# Mutating an antibody Fv against putative gamma-glutamylcyclotransferase VC_2546

The target is putative gamma-glutamylcyclotransferase VC_2546: MQHLVFVYGTLRHGESNHTYLQHSQLLGQFETKPEYALYDLGAYPGLVEGHQSVHGEVYLVDEHTLAQLDILEDVPVEYRRDTIETPFGTAWIYIYQETHRLHSLIDSGDWCQRV

The starting Fv, with heavy and light chains each numbered sequentially: VH: QVQLVQSGAEVKKPGSSVKVSCKASGGTISYSAISWVRQAPGQGLEWMGWIVAYSGTTNYAQKFQGRVIITADESSNTAYMELNSLKSEDTAVYYCAKIGGERDEDEDGRRTYYIDIWGQGTMVTVSS VL: DIVLTQTPLSLPVSLGDQASISCRSSQSLLESDGNTHLHWYLQKPGQSPKLLIYKVSNRASGVPDRFSGSGSGTDFTLKISRVEAEDLGVYFCSQITLRLIITFGAGTKLELK

All structures are computed rather than measured, and each change in binding reflects how a predictive model rates that variant's interface.

1. Light L98I is predicted to bind much more weakly than the starting design, which stays as the parent sequence. Light Leu98, in CDR-L3, only grazes target Thr19, Tyr20 and Gln68, yet with isoleucine the Fv cannot be placed reliably on the target. Such marginal contacts do not explain so large a loss.

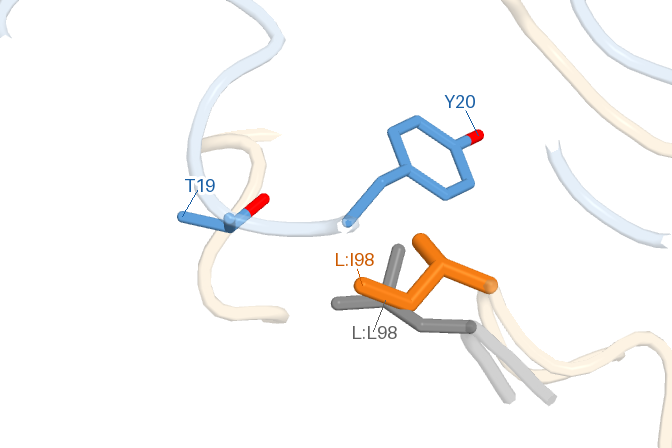
Light L98I beside target Thr19 and Tyr20, with the old side chain gray, the new one orange and target residues blue. Dashes in these pictures mark polar contacts in a single prediction; the description keeps to bonds found in a majority of the models.

2. With heavy Y54L, predicted binding is far weaker. The CDR-H2 tyrosine rests against target Val75 and Arg81, while the leucine variant has no dependable binding mode. Leucine is hydrophobic too, so the site probably depends on the ring's flat face, its reach or its hydroxyl. The tyrosine stays.

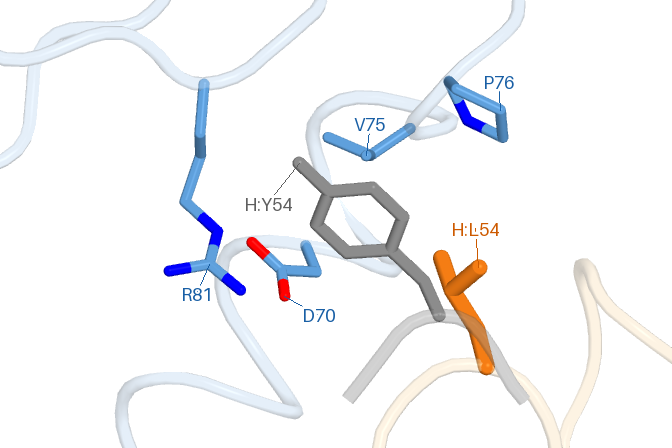
Heavy Y54L with target Asp70, Val75, Pro76 and Arg81.

3. Heavy D106T is predicted to bind much more tightly and becomes the parent sequence. The CDR-H3 aspartate has no persistent contact with the target, and threonine only brushes target Ala43. Next door, however, heavy Glu105 gains a main-chain hydrogen bond to the backbone of that alanine. Removing a charge from this very acidic stretch may let the loop settle against the target.

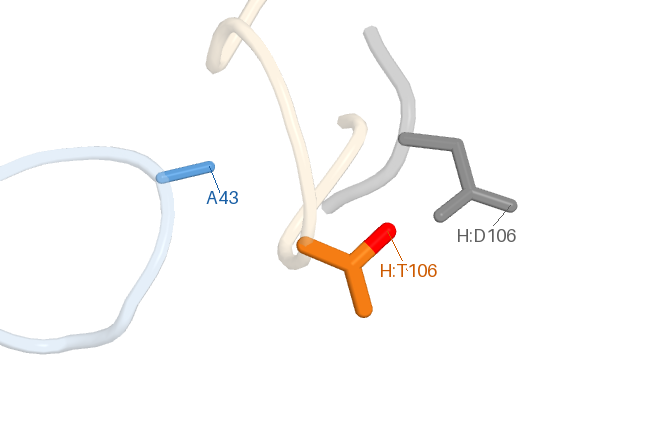
Heavy D106T next to target Ala43.

4. The heavy R103G variant is expected to bind far more weakly and is dropped. Heavy Arg103, in CDR-H3, lies against target Tyr44 and Leu72 and forms a salt bridge with target Glu73. Glycine offers neither bulk nor charge and may also loosen the loop, which could explain why no convincing complex emerges.

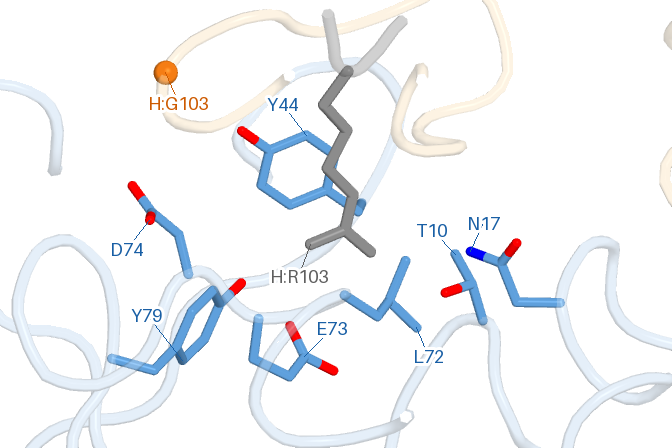
Heavy R103G among target residues including Tyr44, Leu72 and Glu73.

5. Heavy S55V/E105D is predicted to bind much more weakly, so neither mutation is kept. Heavy Ser55 in CDR-H2 skims target Ala67, Asp70 and Arg81. Heavy Glu105 bonds to the target Ala43 backbone, leans on target Tyr44 and pairs its charge with target Arg101. The variant's placement is uncertain. Aspartate may be too short to preserve the salt bridge, but the valine could also be responsible.

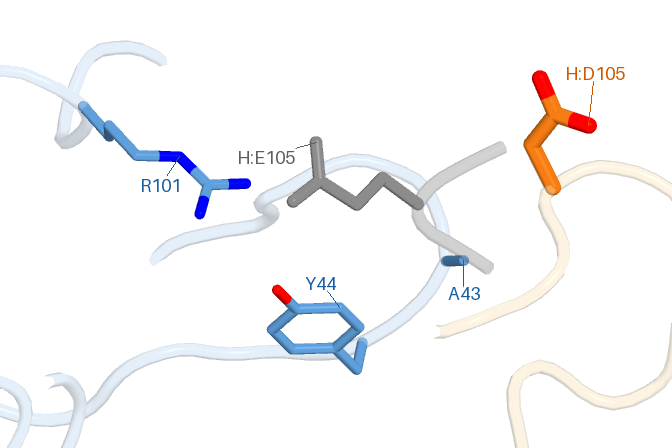
Heavy E105D with target Ala43, Tyr44 and Arg101.

6. For heavy Y31L/D108R, modelled binding is far weaker, and the parent sequence stands. Heavy Tyr31 in CDR-H1 covers target Pro76 and Val77, and the backbone of heavy Asp108 in CDR-H3 hydrogen-bonds to target Ser16. The variant finds no well-defined fit. Aromatic rings sit well on proline, so losing one may hurt, though that cannot be separated from the charge reversal.

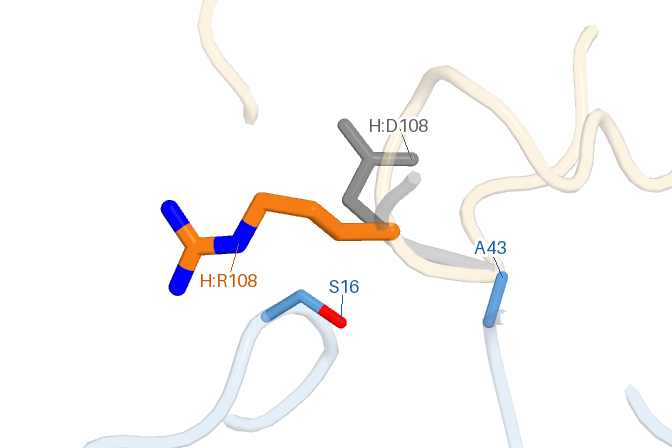
Heavy D108R near target Ser16 and Ala43.

7. Heavy R110E is predicted to bind much more weakly and is set aside. This CDR-H3 arginine lies along target Ser16 and hydrogen-bonds to its backbone; with glutamate, there is no trustworthy model of the complex. A carboxylate cannot donate a hydrogen bond to a carbonyl, and more negative charge may also disturb the acidic loop.

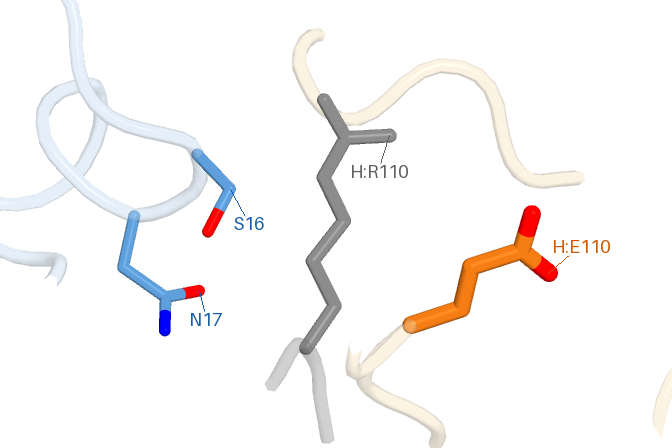
Heavy R110E beside target Ser16 and Asn17.

8. Heavy D108S together with light L98T is predicted to bind more tightly, and both enter the parent sequence. Heavy Ser108 keeps the backbone hydrogen bond to target Ser16 while shedding a negative charge. Light Thr98 sits against target Tyr20, which leucine only grazed. Either the less acidic loop or the closer fit of a small polar side chain could supply the gain.

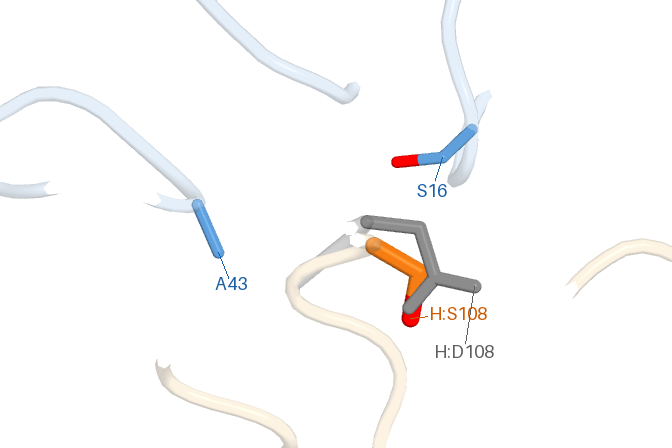
Heavy D108S with target Ser16 and Ala43.

9. The heavy Y54A/S108I variant is computed to bind far more weakly and is discarded. In the parent sequence, heavy Tyr54 now makes only glancing contact with target Asp70 and Arg81, and heavy Ser108 holds target Ser16 through its main chain. The variant cannot be positioned with confidence. Losing the ring is a plausible cause, given heavy Y54L, but a bulky, branched isoleucine might also distort CDR-H3.

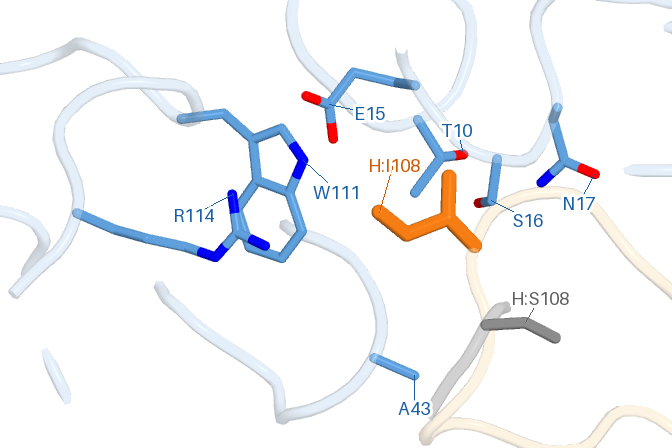
Heavy S108I among target residues including Glu15, Ser16, Asn17 and Ala43.

10. Heavy T57V is predicted to bind more tightly and is carried forward. The CDR-H2 threonine contacts His64 and Ala67 on a target helix; valine keeps both and adds target Glu63. Swapping a hydroxyl for a methyl preserves the shape and probably suits the nonpolar parts of this surface. The gain comes even though heavy Val52 loses its packing against target Ile71, and heavy Arg103 a hydrogen bond to the target Leu72 backbone.

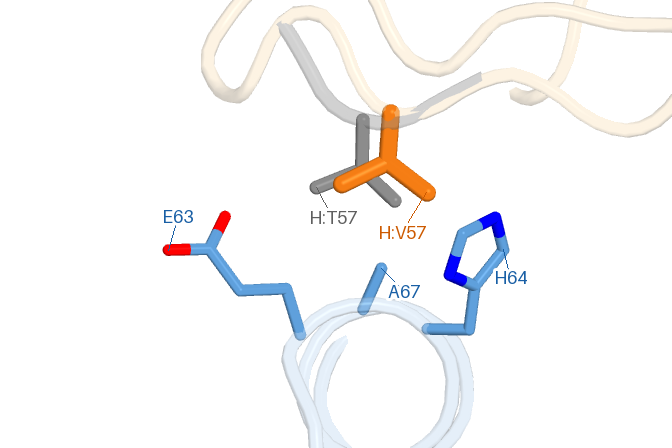
Heavy T57V against target Glu63, His64 and Ala67.

11. Light R99D leaves predicted binding about the same and is not adopted. Light Arg99 in CDR-L3 hydrogen-bonds to the target Tyr20 backbone and lies against target Gln68, bonding to it through both side chain and main chain. Aspartate hardly reaches that glutamine. The contacts do not explain why giving up this network costs so little.

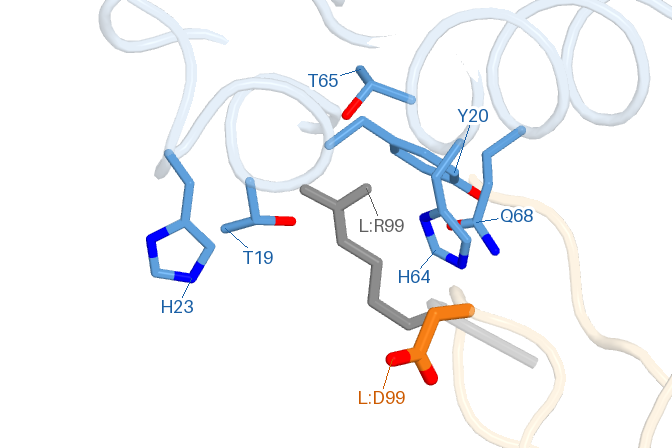
Light R99D with target residues including Tyr20, His23 and Gln68.

12. Heavy S55D is predicted to bind about as tightly as the parent sequence, so serine stays. Where serine just meets target Ala67, aspartate presses against target Ala67 and Asp70 and forms a salt bridge with target Arg81. Repulsion from target Asp70, which also loses its hydrogen bond with heavy Tyr54, may cancel the benefit. Nearby, heavy Tyr31 trades target Val75 for Val77, while heavy Trp50 and Val52 pick up target His64 and Ala67, respectively.

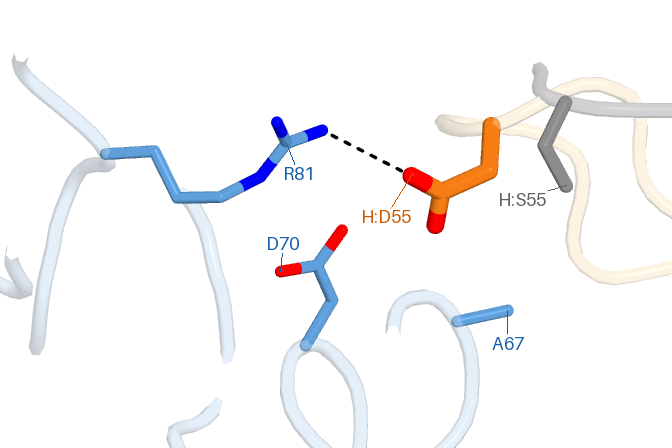
Heavy S55D beside target Ala67, Asp70 and Arg81.

13. With light T98M, expected binding is essentially unchanged, and threonine is retained. Methionine keeps the contact with target Tyr20 and extends to target Thr19. The added surface may merely offset the cost of ordering a long, flexible side chain.

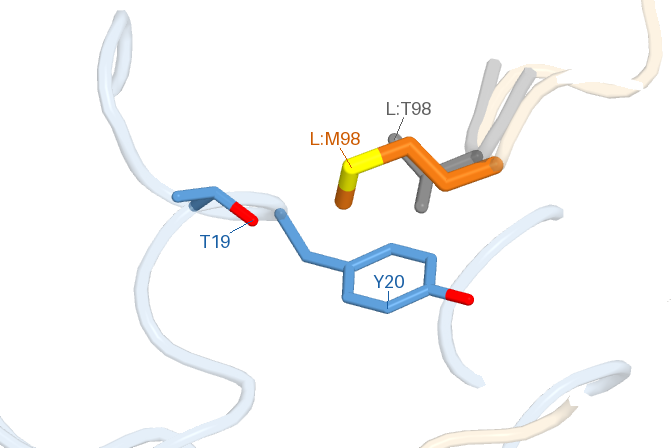
Light T98M with target Thr19 and Tyr20.

14. Light R99N is predicted to bind more weakly, leaving arginine in place. Asparagine gives up the hydrogen bonds to target Tyr20 and Gln68, retaining only a faint touch on the latter. Since aspartate loses the same bonds without evident penalty, that cannot be the whole reason. Changes elsewhere may matter: heavy Tyr54 loses its hydrogen bond to target Asp70, although heavy Val52 regains target Ile71.

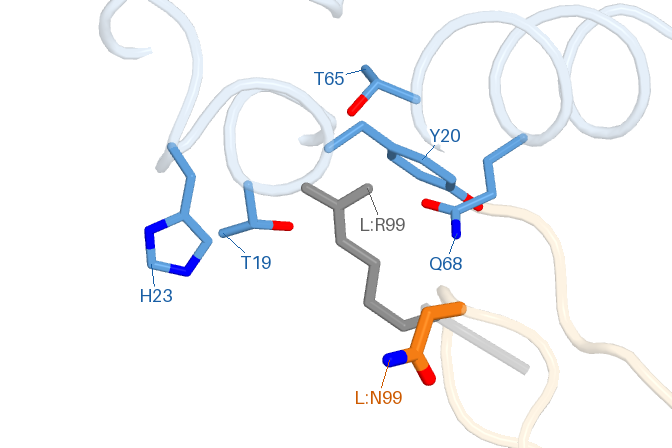
Light R99N with target residues including Thr19, Tyr20 and Gln68.

15. Heavy E107S makes no appreciable difference to predicted binding and is not kept. Glutamate and serine alike only brush target Ala43, suggesting that this CDR-H3 side chain contributes little and that removing an acid from the loop does not always help.

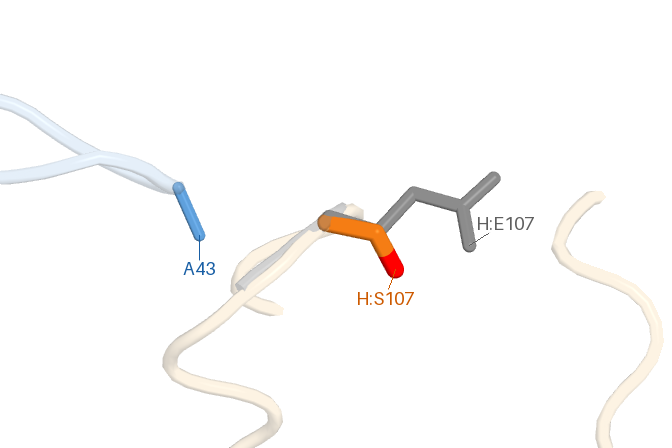
Heavy E107S near target Ala43.

The best design is variant 10, which carries heavy T57V/D106T/D108S and light L98T and is predicted to bind much more tightly than the start, with a confidently modelled interface: VH: QVQLVQSGAEVKKPGSSVKVSCKASGGTISYSAISWVRQAPGQGLEWMGWIVAYSGVTNYAQKFQGRVIITADESSNTAYMELNSLKSEDTAVYYCAKIGGERDETESGRRTYYIDIWGQGTMVTVSS VL: DIVLTQTPLSLPVSLGDQASISCRSSQSLLESDGNTHLHWYLQKPGQSPKLLIYKVSNRASGVPDRFSGSGSGTDFTLKISRVEAEDLGVYFCSQITTRLIITFGAGTKLELK

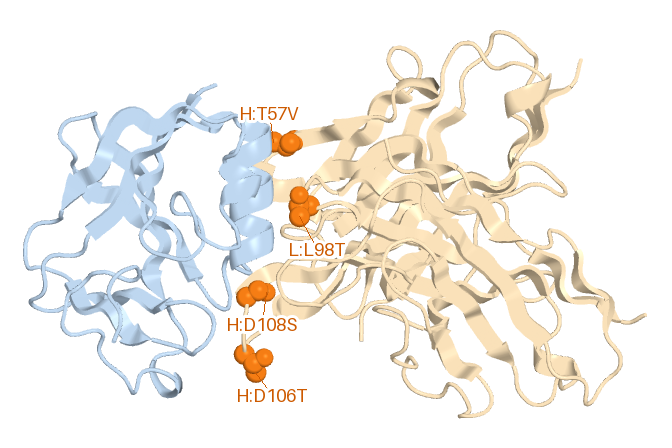
The final complex, with the target pale blue, the Fv pale orange and side chains that differ from the start as orange spheres.

The predictions favor an interface built around CDR-H3. They prefer arginine at heavy 103, for target Tyr44, Leu72 and Glu73, and at heavy 110, for the target Ser16 backbone. Heavy Glu105 pairs with target Arg101, though its length is tested only alongside another mutation. Heavy Gly109, Arg111 and Tyr113, never varied, engage target Asn17, Leu72, and Tyr20 with Ile71, respectively. Small, neutral, polar residues suit heavy 106 and probably 108, where the hydrogen bonds at stake involve the main chain.

Around that loop, the models favor tyrosine at heavy 54 near target Asp70 and valine at heavy 57 against the helix, while heavy Tyr31 covers target Val75 and Pro76. Threonine or methionine at light 98 fits target Tyr20, and light 99 accepts arginine or aspartate better than asparagine. They argue against glycine at heavy 103, glutamate at heavy 110, leucine at heavy 54 and isoleucine at light 98. Extra contacts alone need not tighten predicted binding, particularly when a new salt bridge also brings like charges together.